# Shaping a nanobody against a LolA-related protein

The target is a LolA-related protein from Caldimonas, possibly a single domain of it.

Target sequence: MRFVRTACLLMALSSMAGSSLAWSVTELQHLLLAQPKRAIPFEEVRESPWLVTPRISRGTLHTSARGLEKRTIEPRSETWRLLDDRLEWSSSDGQPVRRVLYADAPAIAALAIALRRTVMGELKALQGDFHIEVEGNASLWNARLRPRHPDVARSLDLIELQGSQSRLQVIIVHERSGERSTIRLQY

Starting nanobody: QVQLAETGGGLVQPGGARTLSCAASESISKLSYMGWYRQAPGKPRELVAEIDKNGNIVYGDSLKGRFTISRDNAANTVNLQMNNLAPEDTALYYCNAFRIGLLEGAEYWGQGTQVTVSS

Computed backbone of the complex, before any changes:
Amino acid sequence: MRFVRTACLLMALSSMAGSSLAWSVTELQHLLLAQPKRAIPFEEVRESPWLVTPRISRGTLHTSARGLEKRTIEPRSETWRLLDDRLEWSSSDGQPVRRVLYADAPAIAALAIALRRTVMGELKALQGDFHIEVEGNASLWNARLRPRHPDVARSLDLIELQGSQSRLQVIIVHERSGERSTIRLQY
Amino acid sequence: QVQLAETGGGLVQPGGARTLSCAASESISKLSYMGWYRQAPGKPRELVAEIDKNGNIVYGDSLKGRFTISRDNAANTVNLQMNNLAPEDTALYYCNAFRIGLLEGAEYWGQGTQVTVSS
């Protein structure tokens, strides 16, 4: 009785482990590589422990040869450019351009790289910097990215990704400060 | 959400000097950039000087050499030392700050302080 039950549990665990491995970072990357390479409208809600009401903004995400651009148009115009070695910010008239070198800001760097890689479907490249847990299936998937490096984890708690098929739909950024940004992509 | 308060404006004789000070309602160590802009009557607002949290400084094209920006973390202020003032320096001087967060950029402006150089 005990040996038969133990053998059944081990066989079931082996079967479940095989099924779990089929839904890995590799499988999700395969789906995300099919994402559209065009401007994607977004709505962002930023919540903070010290704000009475959430901040809402709207804009578009653009992929380009240089990287990922987050162009906000409401409530005011601004552009975030997530480049290879830096993040650039500019206002509505494009000047002045303000820069943050990734070498100078580990948490901003990790987030910018994670967003750019994720939108470009390059999740496996993030496994060195993040613990990545993938759940669900092709029709409804979730990924949680936890920073490995203490310098990053001091500011960035967790990045959650949610989507369906090749469509990244929701990005949730949890900061150690208690602030949270929810970006909904509106295909 | 960040409040900026300028002080140090007023009337100045030509050739004179003046220091403007900008106090912030939160620690300036958390602000990515702080600086000074000015607007003369009938002219667009222009950059005077800007300092980032690492101490890198940019001056407006026509102002380099006469004006010095500095950060005082203990006083929680950013200061603009203006030397050899001339009537063309007459303007409303605004403190500006910028915070770069993880996914957010926010820009803040003070109400401005008037500097008037007598002709």
């Amino acid at each position: 009785m005990r040996f038969v039950r133990t053998a059944c549990l081990l066989m079931a665990l082996s079967s479940m482990a095989g099924s779990s491995l089929a839904w890995s970072v590799t499988e999700l990357q395969h789906l995300l590589l099919a994402q559209p390479k065009r401007a994607i409208p977004f709505e962002e809600v930023r919540e903070s422990p010290w704000l009475v009401t959430p901040r809402i903004s709207r804009g578009t995400l653009h992929t380009s040869a240089r990287g990922l651009e987050k162009r906000t148009i409401e409530p005011r115009s601004e552009t975030w450019r997530l480049l290879d070695d830096r993040l650039e910010w500019s206002s509505s008239d494009g000047q002045p351009v303000r820069r943050v070198l990734y070498a100078d800001a580990p948490a901003i760097a990790a987030l910018a790289i994670a967003l750019r890689r994720t939108v470009m479907g390059e999740l496996k490249a993030l496994q060195g910097d993040f613990h990545i847990e993938v759940e669900g299936n092709a029709s409804l998937w979730n990924a949680r990215l936890r920073p490995r490096h203490p310098d990053v984890a001091r500011s960035l708690d967790l990045i959650e990704l949610q989507g369906s098929q090749s469509r990244l739909q929701v990005i949730i950024v949890h900061e150690r400060s208690g602030e949270r940004s929810t970006i909904r992509l509106q295909y | 959400q960040v409040q900026l308060a300028e002080t140090g404006g007023g009337l100045v004789q030509p050739g004179g000097a003046r220091t403007l000070s900008c106090a912030a309602s939160e620690s300036i160590s958390k602000l990515s950039y702080m600086g000074w802009y000015r607007q003369a009557p009938g002219k667009p607002r222009e950059l005077v000087a800007e300092i980032d949290k690492n101490g890198n400084i940019v001056y407006g094209d026509s102002l380099k050499g006469r004006f010095t920006i500095s950060r005082d973390n203990a006083a929680n202020t950013v200061n603009l030392q203006m030397n050899n003032l001339a009537p063309e320096d007459t303007a409303l001087y605004y403190c500006n700050a910028f915070r770069i967060g993880l996914l957010e950029g926010a820009e803040y402006w003070g109400q401005g302080t008037q500097v008037t150089v007598s002709s």

The target's site spans strands (including Arg46, Trp80, Trp89, Arg98, Glu175 and Glu179), helices (including Ile108 and Leu111) and nearby loops. All structures and binding outcomes here are computed predictions, not measurements.

Numbering runs sequentially along each chain, without an antibody scheme. Residues belong to the nanobody unless marked as the target's. Each mutant is made from, and compared with, the best design so far, called the template.

## 1. Leu103Arg

Problem: What follows when Leu103Arg puts a charge into CDR3?

Solution: It is predicted to be tolerated, and the template stays. Arg103 loses target Leu115 and Ile183 and approaches positive charges, but a salt bridge to target Glu44 and a hydrogen bond to target Ser181 may compensate.

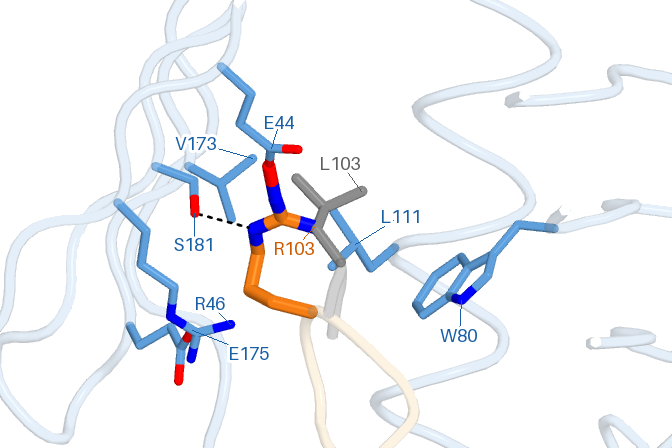
Leu103Arg, old side chain gray and new orange, with target Glu44, Arg46 and Leu111 in blue. The close-ups each come from a single predicted structure, whose polar contacts are dashed; the text goes by what most predictions agree on, which may be fewer bonds.

## 2. Ile100Thr

Problem: How does the smaller, more polar side chain of Ile100Thr fare in CDR3?

Solution: The prediction is about level, so the template stands. Threonine keeps target Ile108 but loses target Trp80 and Val100, suggesting that isoleucine gains little from those two.

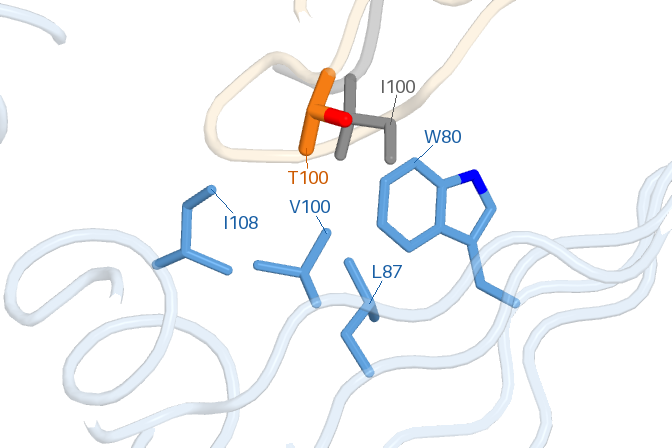
Ile100Thr beside target Trp80, Val100 and Ile108.

## 3. Ala106Leu

Problem: What does the added bulk of Ala106Leu do in CDR3?

Solution: The modelled interface improves, and this becomes the template. Alanine has no steady contact and leucine only grazes target Arg55, so the benefit may be indirect: framework Tyr37 and Leu47 now meet target Gln95 and Pro96, and Phe98 reaches target Trp80.

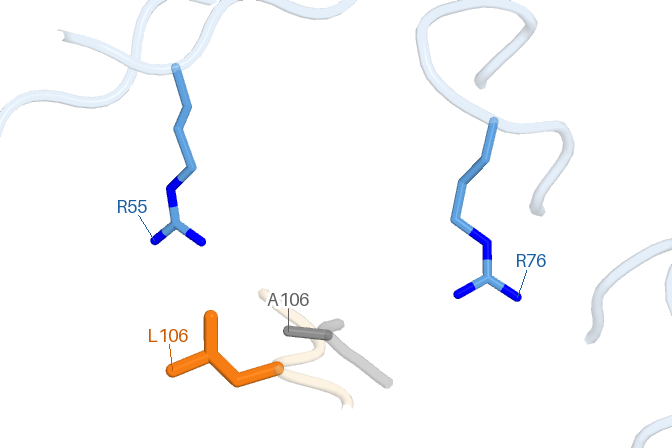
Ala106Leu with target Arg55 and Arg76.

## 4. Phe98Gly + Glu104Phe

Problem: What if Phe98Gly + Glu104Phe removes one CDR3 ring and adds another?

Solution: The pair comes out behind in the prediction. Glycine gives up packing against target Trp80, Trp89 and Arg98, while Phe104 forfeits salt bridges to target Arg46 and Arg55. The nanobody shifts, and either mutation could be responsible.

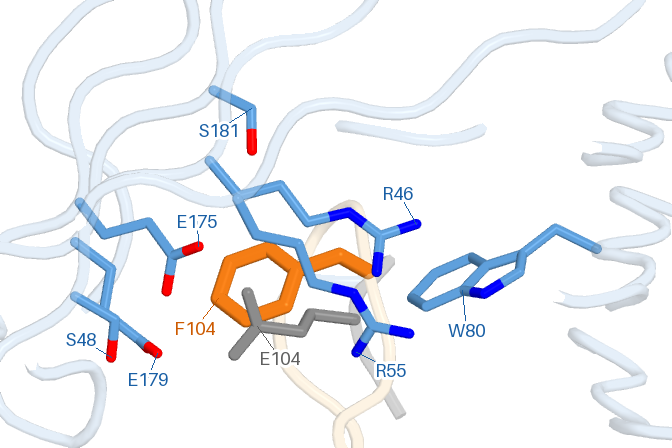
Glu104Phe near target Arg46, Arg55 and Glu179.

## 5. Asn96Leu

Problem: How does Asn96Leu, replacing an amide at the base of CDR3, perform?

Solution: It is predicted to be damaging. A hydrogen bond to target Arg98 gives way to a glancing contact, and the framework leaves target Gln95 and Pro96. These losses plausibly outweigh Ile100's new contact with target Leu87.

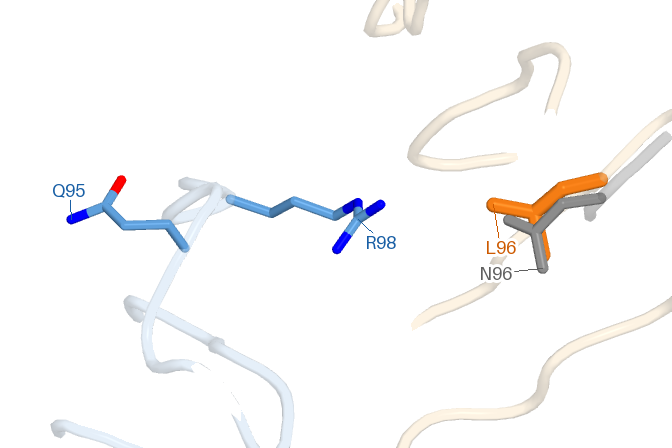
Asn96Leu beside target Gln95 and Arg98.

## 6. Glu104Lys

Problem: What comes of reversing a CDR3 charge with Glu104Lys?

Solution: The mutant comes out ahead in the prediction and is carried forward. Glutamate pairs with target Arg46 and Arg55 but lies near target Glu179. Lysine instead bridges to target Glu175 and Glu179, apparently turning repulsion into attraction.

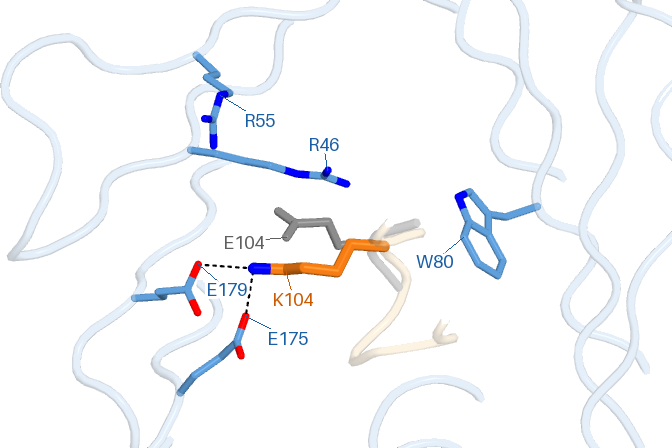
Glu104Lys among target Arg46, Arg55, Glu175 and Glu179.

## 7. Tyr33Leu + Phe98Trp + Gly105Arg

Problem: How does Tyr33Leu + Phe98Trp + Gly105Arg, spanning CDR1 and CDR3, compare?

Solution: The modelled interface deteriorates. Trp98 keeps phenylalanine's partners, but Leu33 lacks tyrosine's hydrogen bond to the backbone of target Arg99, and Arg105 brings its charge near target Arg76. Both are plausible costs, though neither is isolated.

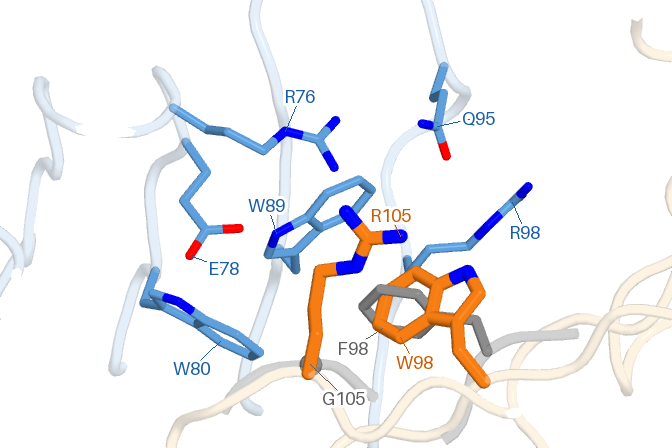
Phe98Trp + Gly105Arg with target Arg76, Trp89 and Arg98.

## 8. Tyr33Glu

Problem: What happens when Tyr33Glu places an acid in CDR1?

Solution: The mutant falls far behind in the prediction. Glu33 forms a salt bridge with target Arg98, but tyrosine's packing there and its backbone hydrogen bond disappear, and the nanobody moves. The ring and hydroxyl seem to matter more than charge pairing.

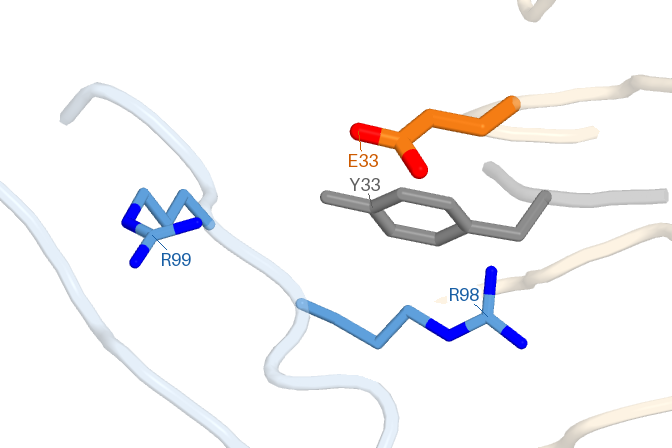
Tyr33Glu beside target Arg98 and Arg99.

## 9. Leu102Lys

Problem: How does the middle of CDR3 respond to Leu102Lys?

Solution: The mutation is predicted to be severely damaging, and the nanobody cannot be placed reliably. Leu102 rests in a largely nonpolar patch including target Ala107, Ile108, Leu111 and Leu156, where burying a charge is probably costly.

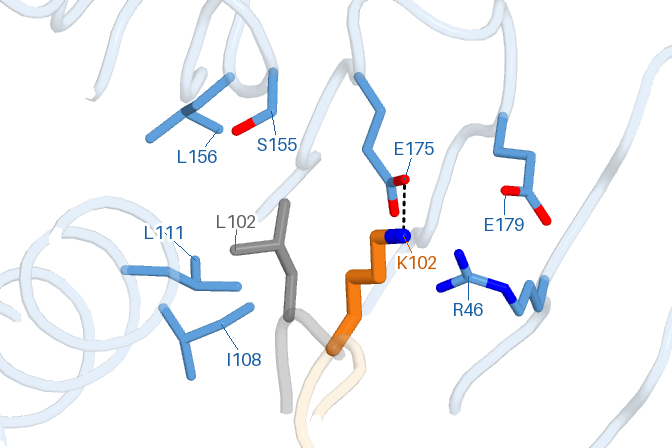
Leu102Lys with target Ile108, Leu111 and Leu156.

## 10. Asn96Leu + Ile100Phe

Problem: What does the CDR3 combination Asn96Leu + Ile100Phe do?

Solution: The modelled interface improves, and both mutations enter the template. Phe100 keeps target Trp80 and Val100 and adds target Leu87, Arg98 and Arg99, while Leu96 again loses its hydrogen bond. Since Asn96Leu alone hurts an earlier template, the broad ring is the likelier source of the gain.

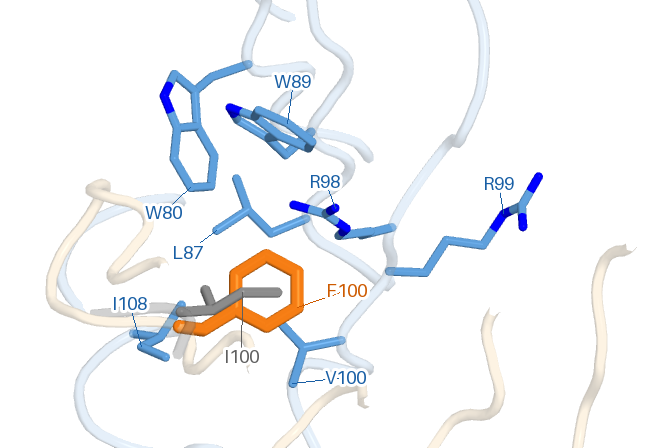
Ile100Phe among target Trp80, Leu87, Arg98 and Val100.

## 11. Asn54His

Problem: What is the effect of Asn54His in CDR2?

Solution: The prediction hardly moves, and the template is retained. Asparagine has no lasting contact, and histidine only brushes target Asp104.

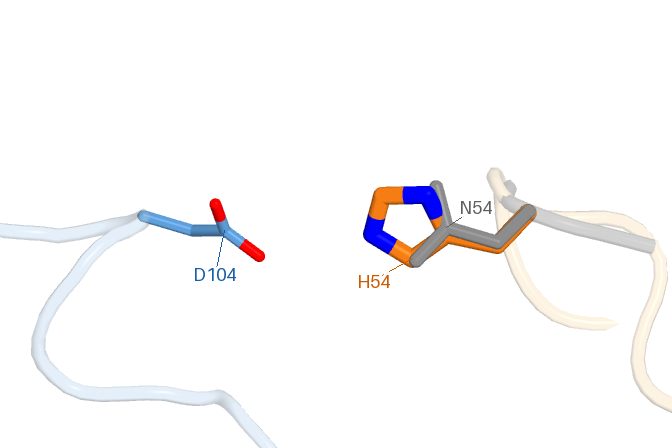
Asn54His near target Asp104.

## 12. Phe100Met

Problem: What if Phe100Met exchanges the ring for a flexible chain?

Solution: The modelled interface deteriorates sharply, leaving no dependable placement. Losing the ring's broad packing on the target's strands may contribute. Yet isoleucine and threonine both serve in an earlier background, so contacts do not fully explain the drop.

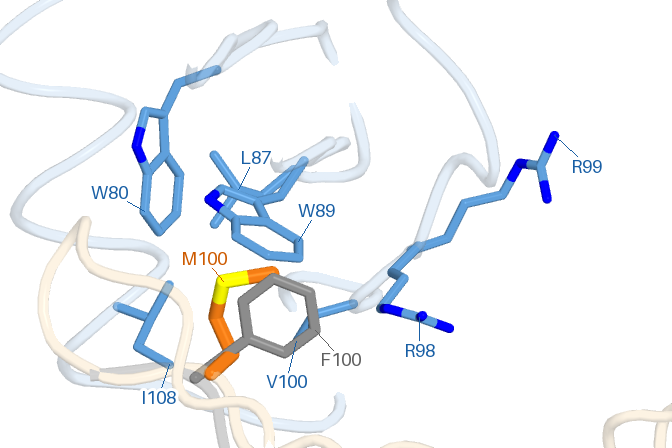
Phe100Met with target Trp80, Leu87 and Val100.

## 13. Leu31Ser

Problem: How does Leu31Ser, making CDR1 more polar, fare?

Solution: It is predicted to be tolerated, with the template unchanged. Neither side chain steadily touches the target.

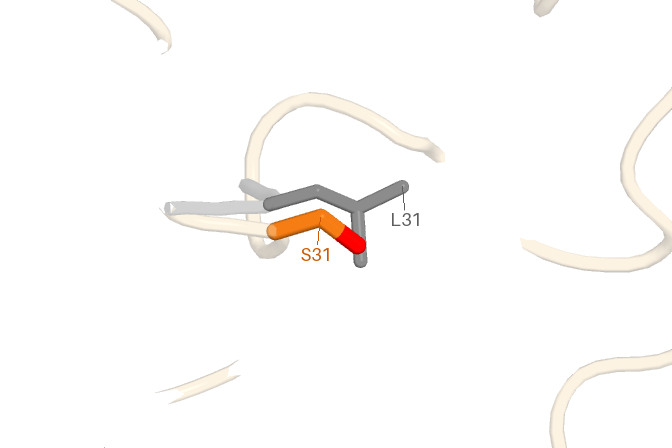
Leu31Ser, with no target residue near enough to draw.

## 14. Asn54His + Leu106Ser + Glu107Gln

Problem: What results from Asn54His + Leu106Ser + Glu107Gln across CDR2 and CDR3?

Solution: The trio comes out ahead in the prediction and becomes the template. His54 now hydrogen-bonds to target Asp104, and Gln107 trades a salt bridge with target Arg98 for a hydrogen bond to target Gln95. Position 106 has no steady partner either way. Phe100 also gains target Trp89, and Leu102 regains target Leu111. Asn54His alone is neutral, and no single mutation can take the credit.

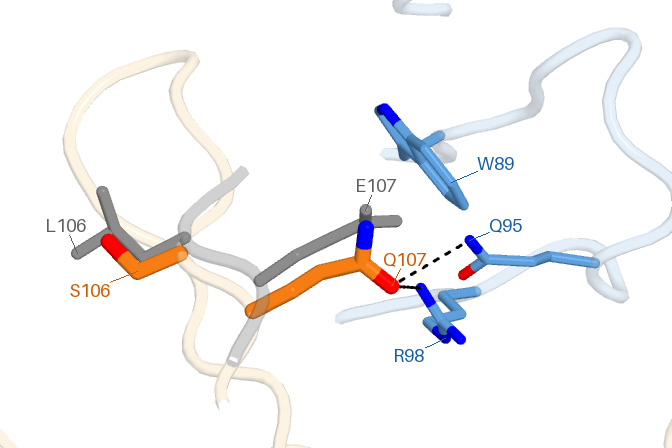
Leu106Ser + Glu107Gln with target Trp89, Gln95 and Arg98.

## 15. Phe98Lys + Leu102Pro

Problem: How does CDR3 take Phe98Lys + Leu102Pro?

Solution: The pair is predicted to be highly damaging, and no trustworthy complex emerges. It removes both the ring lying against target Trp89 and Arg98 and the leucine on the target's helical patch. Charge repulsion or proline's backbone constraint could add to the harm.

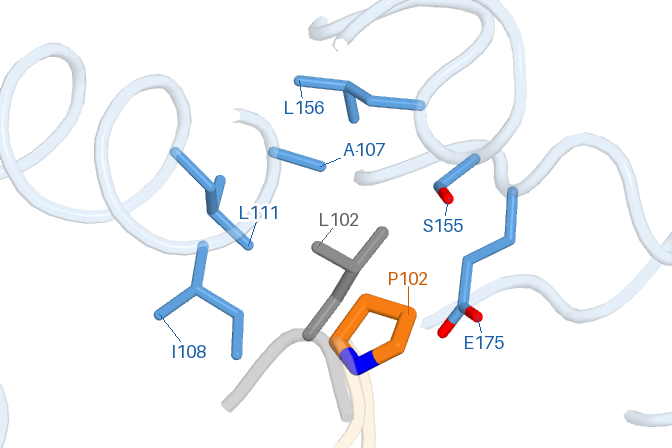
Leu102Pro laid onto the template's pose, beside target Ala107, Ile108 and Leu111.

## 16. Lys104Gly + Gly105Pro + Gln107Glu

Problem: What follows from Lys104Gly + Gly105Pro + Gln107Glu, which alters CDR3's charge and flexibility?

Solution: The modelled interface deteriorates greatly. The salt bridges to target Glu175 and Glu179 vanish, and Leu103 leaves target Leu82 and Leu111. Pro105 meets target Trp80 and Trp89, while Glu107 pairs with target Arg76 but nears target Asp93. The individual effects cannot be separated.

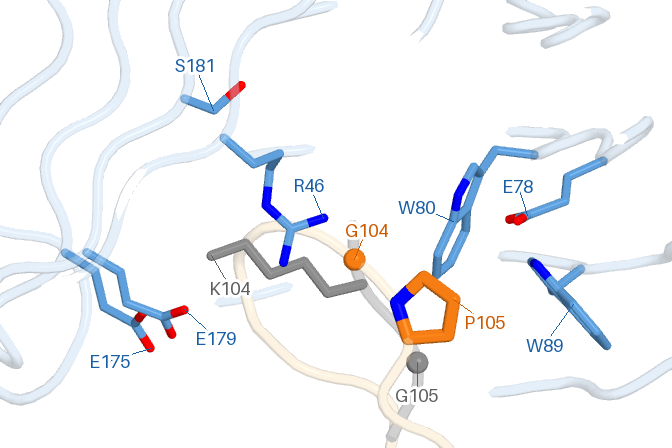
Lys104Gly + Gly105Pro with target Trp80, Trp89, Glu175 and Glu179.

## 17. Phe100Glu

Problem: What does the acidic side chain of Phe100Glu do?

Solution: This mutant lands far behind in the prediction. Glutamate touches only target Val100 and Ile108, abandoning partners that include target Trp80, Leu87 and Trp89. A carboxylate probably suits this nonpolar surface poorly.

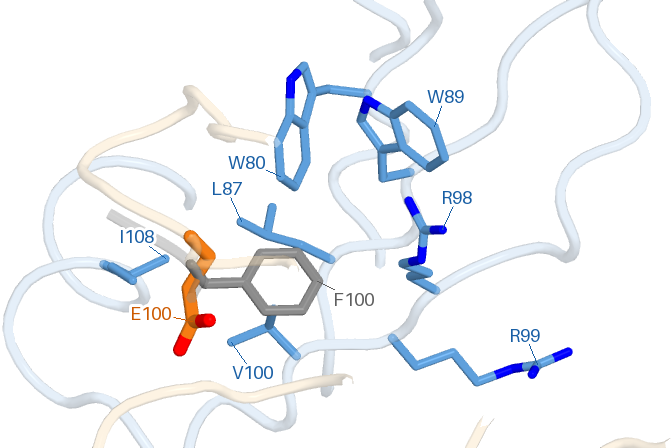
Phe100Glu among target Trp80, Trp89, Val100 and Ile108.

## What this target wants

The best design is mutant 14, predicted to be far ahead of the start, with a confidently modelled interface. It carries Asn54His + Asn96Leu + Ile100Phe + Glu104Lys + Ala106Ser + Glu107Gln.

Final sequence: QVQLAETGGGLVQPGGARTLSCAASESISKLSYMGWYRQAPGKPRELVAEIDKHGNIVYGDSLKGRFTISRDNAANTVNLQMNNLAPEDTALYYCLAFRFGLLKGSQYWGQGTQVTVSS

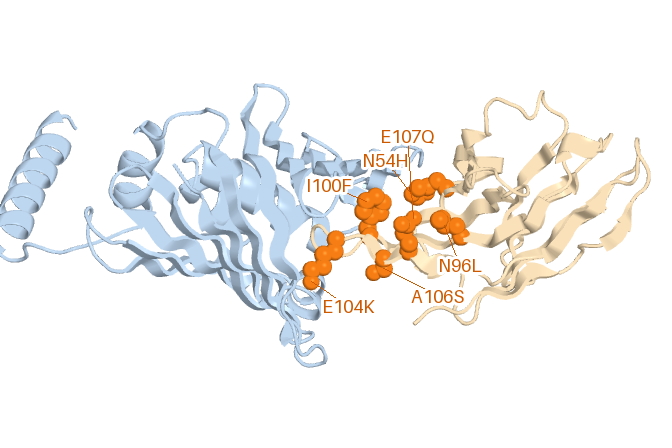
The final complex, target pale blue and nanobody pale orange, with side chains that differ from the start as orange spheres.

The predictions favor a hydrophobic CDR3 core: phenylalanines at 98 and 100 against the strands around target Trp89, and leucine at 102 on the helical patch. Leu103 extends this packing, although arginine is tolerated there in the starting design.

Around that core, they favor tyrosine at 33 for packing and a backbone hydrogen bond, and lysine at 104 facing target Glu175 and Glu179. Glu50 pairs with target Arg98 but is untested, while His54 and Gln107 add hydrogen bonds whose separate value is uncertain. Position 31 appears permissive.

The predictions argue against glutamate at 33 or 100, methionine in place of Phe100, lysine at 102, and Asn96Leu on its own. They also disfavor the combinations that remove Phe98 or Lys104.